Mutating a minibinder against a sigma-54 factor interaction domain-containing protein

The target was a sigma-54 factor interaction domain-containing protein from Planctomycetota.

Target sequence: MSKETDKPELPGTGIRVLIVDDDEAHAQAVAESLERVGYECTVAGSGEKGLSLIEKETYDVVVTDLRMGEIDGLTLLRRTKEELPDAEVILLTGHASVQSALAAGQAGTKRGTGETAQ

Starting binder: SRPEIIISFDKKNGEVRVVRNFLPGAPEEEVFILEQLEKIMPVLFRKRNRDTRVRIYFENGRLQIEPV

A model of the two together, with the target as the first chain:
């Protein structure tokens, strides 16, 4: 069916994003810019806060740093798949291991493809 | 002087194209953030699944994303 969406819609309309990163200044800058193009963003400054949020709210995409204090991105990925099976999870870092995880999870465009979270 | 990327998504074939326009000497922090967005935006675009094109850049140290 064709969509009646030639209205001036922003690219992110209807998409909720959780950004989990202990570098809150960078995460907030990304969130603010994504919000200007219609994404609804929430920033969590720790894995613990991120965990709390996925248990209370629904998100379409969770972006998390791979390495964080006590609760790391892999833990968040596992819990997100359990709590929000339709959510896509993106693992980020500046390390080569993050690049490998993102490559393996290239299907991170779909929440139902749990392997994207690996 | 202004690092930028243009990212587009074509829903017909699911392709993402990225064009990078970085000048030498761009602040490392700005480049890092743009590289993170290169990883994030394709997932966001596919989730919405619409033809999309955005320009992402820094203006006076502030990140800007705008449709183009």

All structures and binding effects here were computed, not measured.

The first candidate put tyrosine in place of the binder's Lys47, a helix residue that lay against the target's Ile15 and Asp60 and hydrogen-bonded to the backbone of Asp86. The variant was predicted to lose affinity. It had no reliable pose, so the cause was uncertain, but a flexible, positive side chain may suit those acidic neighbors better.

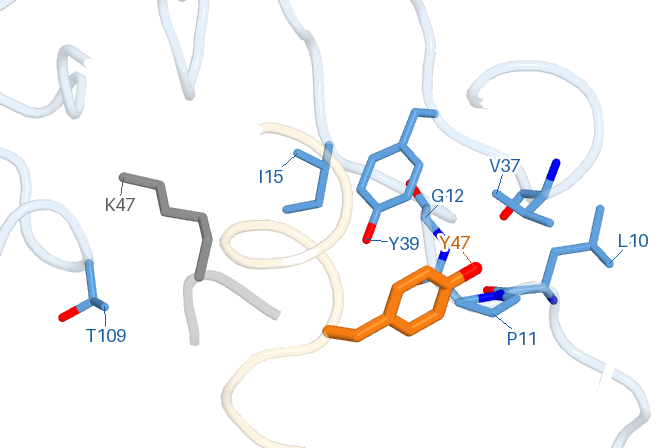
Tyrosine for Lys47, overlaid on the earlier pose near target Ile15 and Tyr39, with the old side chain gray, the new one orange and target residues blue. Throughout, dashed lines are the polar contacts of just the one model drawn; the text counts only contacts that most of the models share.

Next came phenylalanine in place of the binder's Ile33, which touched the target's His26 from the same helix. For predicted binding, the mutation was beneficial, and this became the incumbent. The ring kept His26 and reached the target's Ala29 and Val30, a patch that probably welcomes nonpolar side chains.

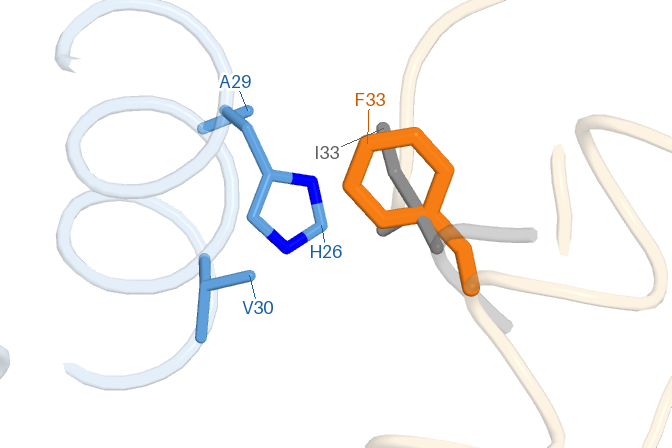
Phenylalanine for Ile33, with target His26, Ala29 and Val30.

One candidate combined valine in place of the binder's Gln36 with histidine in place of its Arg46. The glutamine had hydrogen-bonded to the target's His26 and touched Leu92, while the arginine had no stable partner. Predicted affinity fell below the incumbent's. Valine kept Leu92 but lost the hydrogen bond, a plausible cause, though the two mutations could not be judged separately.

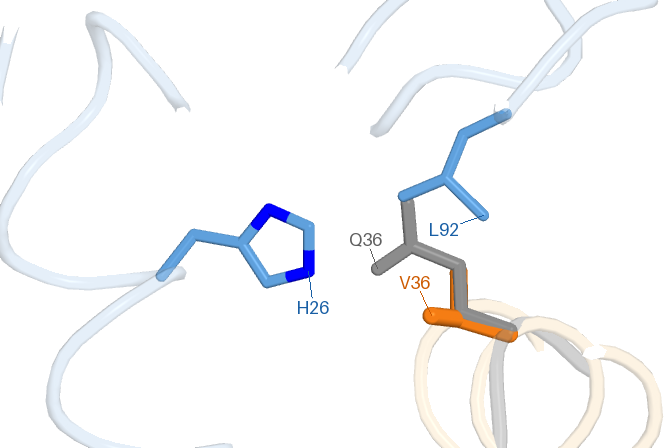
Valine for Gln36, with target His26 and Leu92 and the old binder overlaid on the new pose.

On a binder strand, methionine went in place of Gln64, which only grazed the target's Ser33 and Arg36. The mutant showed enhanced binding in the model and became the incumbent. Methionine rested on Arg36, perhaps using the nonpolar stem of that side chain. Elsewhere, binder Phe32 gained contact with target His26, while binder Leu63 lost a backbone hydrogen bond to target Ser33.

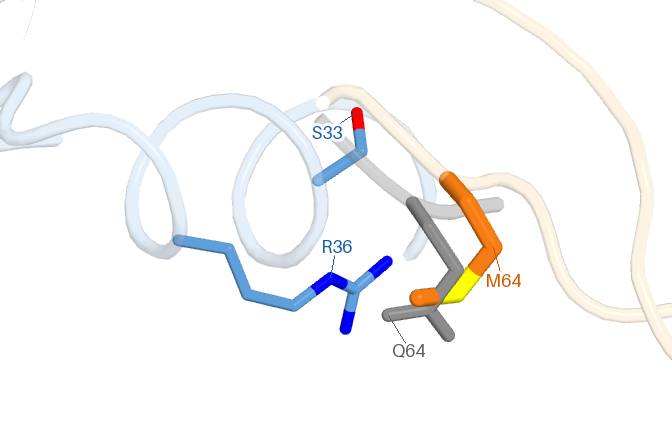
Methionine for Gln64, with target Ser33 and Arg36.

Next door, histidine was tried in place of the binder's Leu63, which touched the target's Val30 and Ser33 and made a backbone hydrogen bond to Arg36. Given this mutation, the model expected essentially unaltered binding, and the incumbent stayed. The pose shifted, and histidine hydrogen-bonded to the target's Ser33, Arg36 and the backbone of Ala29. Packing lost elsewhere may have offset those gains.

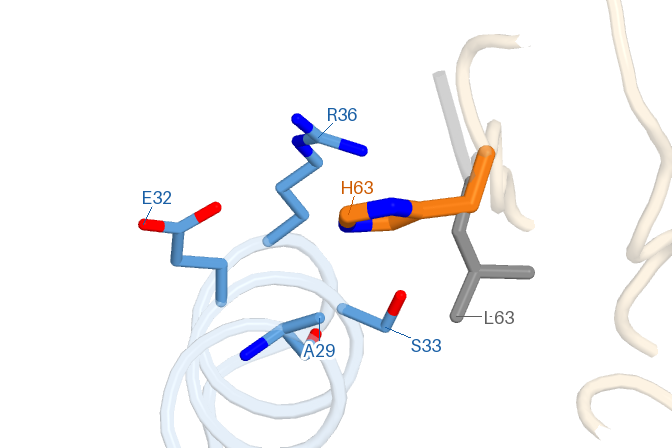
Histidine for Leu63, with target Ala29, Ser33 and Arg36 and the old binder overlaid on the new pose.

Back on the helix, leucine went in place of the binder's Phe32, which lay against the target's His26 and His95. The variant was predicted to lose much of its affinity. Leucine found no lasting contact, suggesting that a smaller, nonaromatic side chain could not span this gap.

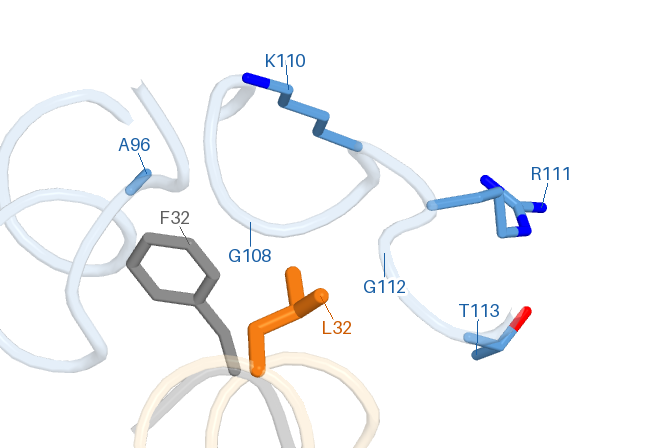
Leucine for Phe32, with target Ala96, Gly112 and Thr113 and the old binder overlaid on the new pose.

Another candidate had asparagine in place of the same binder Phe32. For modelled binding, this was strongly detrimental. Asparagine held on to neither target histidine, probably being too short and polar, and binder Met41, Met64 and Ile65 lost contacts too.

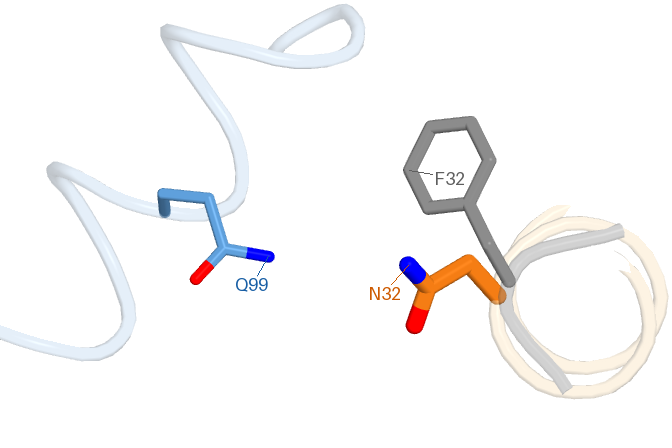
Asparagine for Phe32, with target Gln99 and the old binder overlaid on the new pose.

Then came leucine in place of the binder's Glu35, a helix residue with no regular partner on the target. Predicted affinity improved, making this the incumbent. Leucine settled on the target's Val98 and Ala101 and the pose shifted, bringing binder Val31 against target Val98 and Leu102, and binder Phe32 against Val98. Trading a charge for a hydrophobic group apparently recruited this nonpolar target helix.

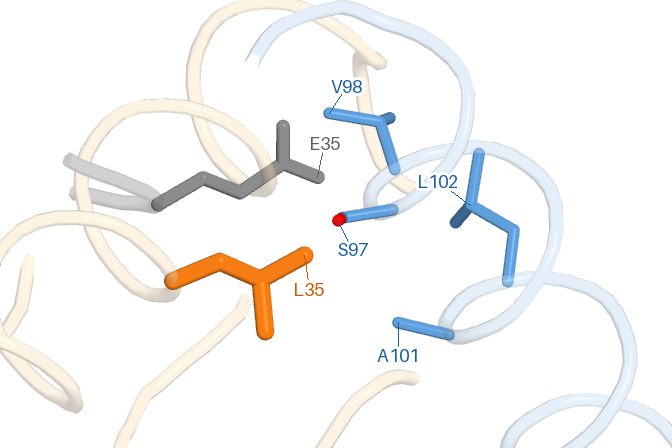
Leucine for Glu35, with target Val98, Ala101 and Leu102.

The following candidate placed glutamate in place of the binder's Gln36, which hydrogen-bonded to the target's His26 and touched both it and Leu92. The mutant's computed binding was enhanced, and it took over as incumbent. Glutamate kept those interactions but brought a negative charge near the target's Asp65. A stronger bond to histidine was conceivable, but the contacts did not explain the gain.

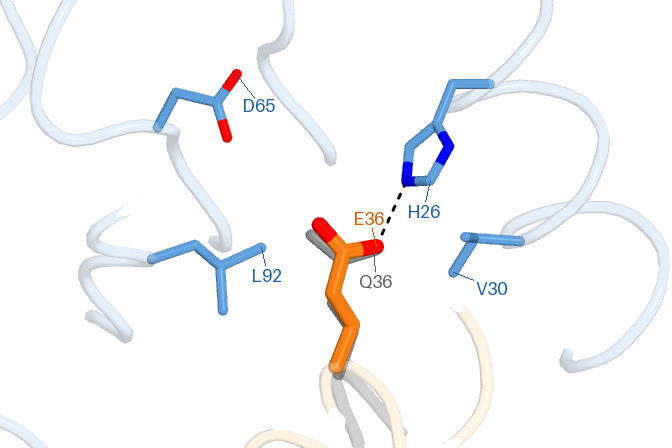
Glutamate for Gln36, with target His26, Asp65 and Leu92.

Glutamine was then tried in place of the binder's Phe32, which by now sat against the target's His26 and Val98. Given this mutation, the model expected greatly diminished binding. Glutamine merely brushed the target's His95. Together with the leucine and asparagine results, this suggested that the position needed a broad ring.

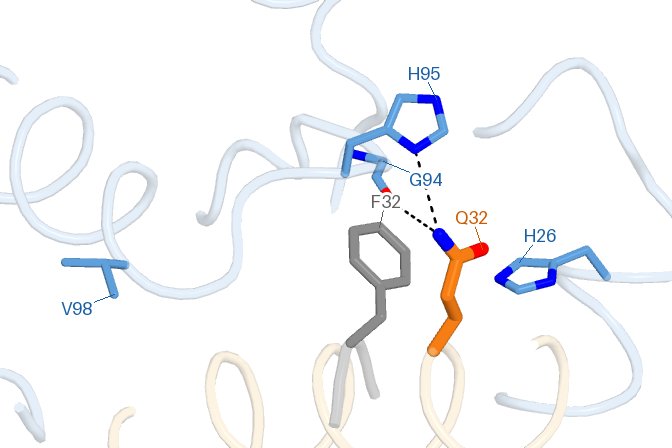
Glutamine for Phe32, with target His26, His95 and Val98.

One residue along, leucine went in place of the binder's Phe33, which covered the target's His26, Ala29 and Val30. The variant was predicted to keep about the same affinity, and the incumbent stayed. Leucine touched only His26, so the ring's wider reach seemed dispensable, and contacts alone did not explain its earlier advantage over isoleucine.

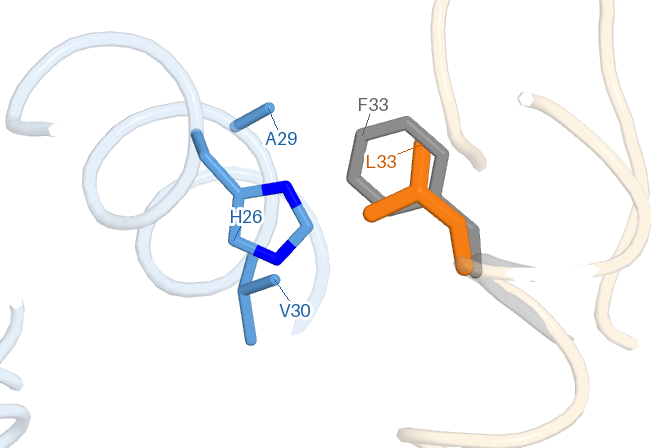
Leucine for Phe33, with target His26, Ala29 and Val30.

Histidine in place of the binder's Phe33 faced the same target patch. For predicted binding, it was severely detrimental. No dependable pose emerged, but since leucine had been tolerated, nonpolar character probably mattered more here than having a ring.

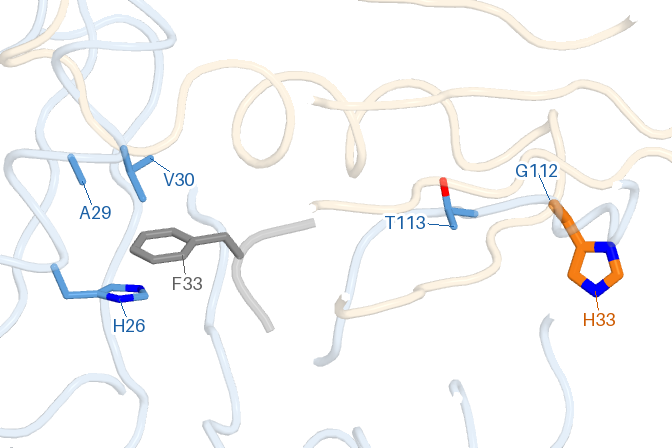
Histidine for Phe33, overlaid on the earlier pose with target His26, Ala29 and Val30.

The next mutation was tryptophan in place of the binder's Glu28, a helix residue that touched the target's Val98 and hydrogen-bonded to Gln99. Modelled affinity diminished versus the incumbent. Tryptophan lay against the target's Gln99 and Leu102 without the hydrogen bond, and binder Val31 lost Val98. The bulky ring may have disturbed its neighbors' packing.

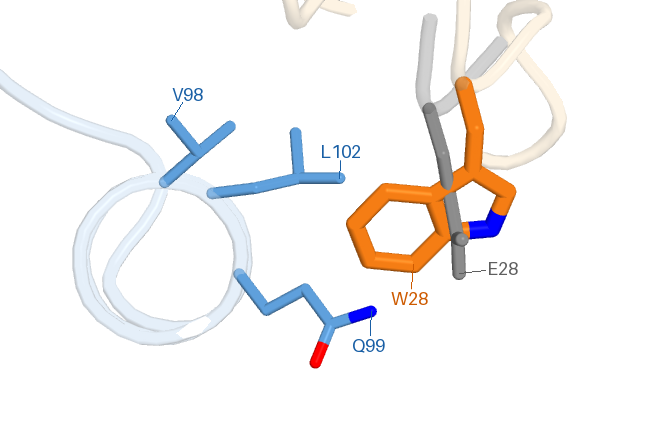
Tryptophan for Glu28, with target Val98, Gln99 and Leu102.

At the helix's other end, tyrosine went in place of the binder's Arg48. The arginine formed a salt bridge with the target's Glu9, hydrogen-bonded to the backbone of Leu10, Pro11 and Thr13, and touched Ile15. The mutant's predicted binding was sharply diminished. Tyrosine met only Leu10 and Pro11, keeping the bond to Leu10. Its rigid ring probably fitted this loop poorly, and nothing replaced the salt bridge.

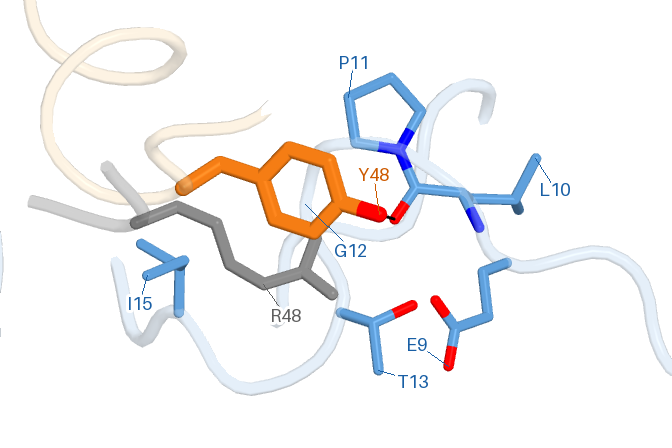
Tyrosine for Arg48, with the target stretch from Glu9 to Thr13 and Ile15.

In a binder loop, glycine was tried in place of Pro24, which rested on the target's Gln106. Given this mutation, the model expected far weaker binding. The pose could not be trusted, but exchanging the most constrained residue for the most flexible may have loosened the loop.

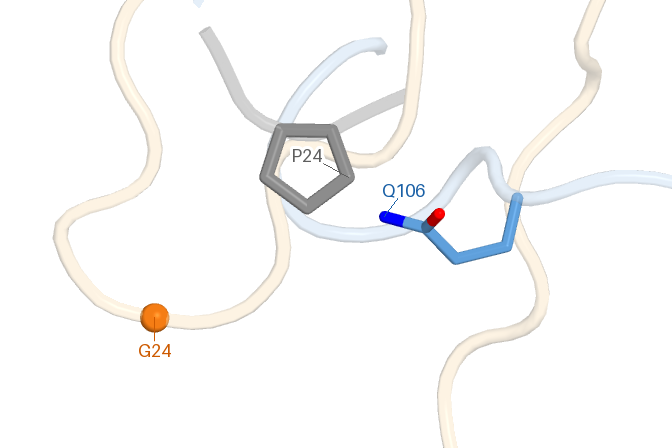
Glycine for Pro24, overlaid on the earlier pose with target Gln106.

Another pairing put alanine in place of the binder's Arg48, with its bonds to the target's Glu9 loop, and methionine in place of its Ile65, a strand residue touching the target's Ser33, Leu34 and Val37. The variant was predicted to gain affinity and became the incumbent. Methionine kept isoleucine's partners, and alanine kept only target Ile15. Binder Arg50, however, took up the salt bridge to Glu9 and backbone hydrogen bonds to Pro11 and Thr13. Alanine may have made room for it, though neither mutation could be credited alone.

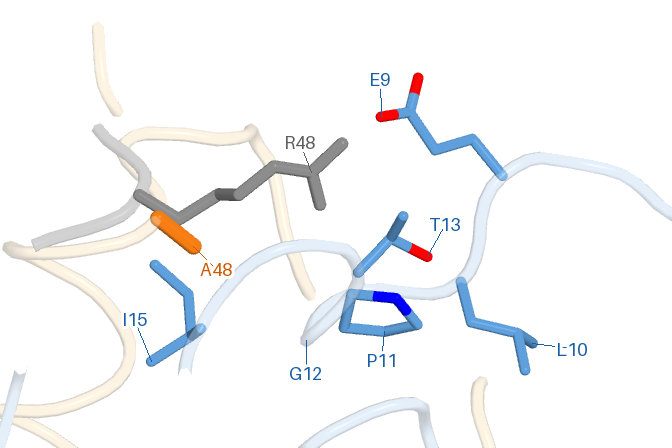
Alanine for Arg48, with the target stretch from Glu9 to Thr13 and Ile15.

Asparagine then went in place of the binder's Leu37, a helix residue in only light contact with the target's Val30, Ser33 and Leu34. For computed binding, this was highly detrimental. With no credible pose, contacts offered no explanation, although leucine may have supported the helix or the binder's core.

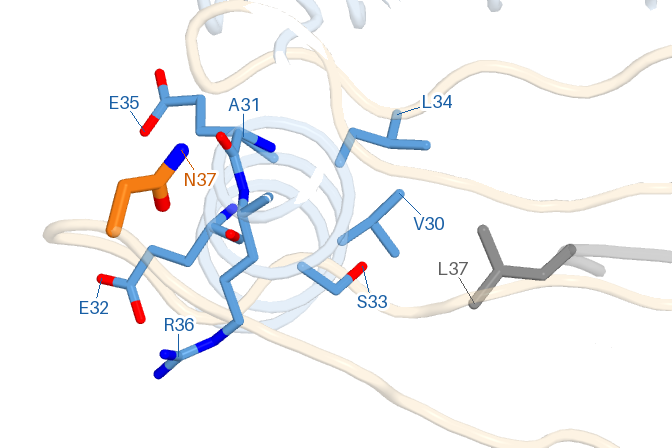
Asparagine for Leu37, with the target stretch from Val30 to Arg36.

The best design overall carried Phe33, Leu35, Glu36, Ala48, Met64 and Met65. It was predicted to bind far better than the starting binder, with a confidently modelled interface.

Final binder: SRPEIIISFDKKNGEVRVVRNFLPGAPEEEVFFLLELEKIMPVLFRKANRDTRVRIYFENGRLMMEPV

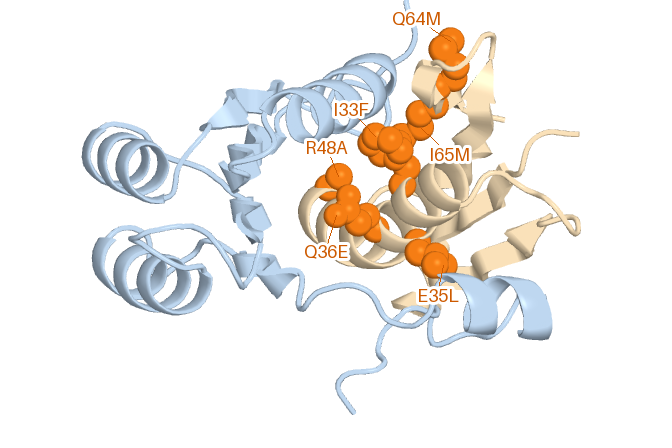
The final complex, with the target pale blue, the binder pale orange and the mutated side chains as orange spheres.

Against this target, the predictions favored a largely hydrophobic helix face. On the binder, that meant phenylalanine at 32, phenylalanine or leucine at 33 beside target His26, and leucine at 35 against target Val98 and Ala101. Binder Ile40, Met41, Val43 and Leu44, never mutated, covered the surface around target Leu34, Val61 and Ile90, while methionines at 64 and 65 lined the target helix from Ser33 to Val37.

The favored polar groups were specific: binder Glu36 bonded to target His26, binder Lys47 near target Asp60 and Asp86, and an arginine gripping the target's Glu9 loop, from position 50 once 48 was alanine. The predictions argued against smaller side chains at 32, polar ones at 33 and 37, bulky rings at 28, 47 and 48, and glycine at 24.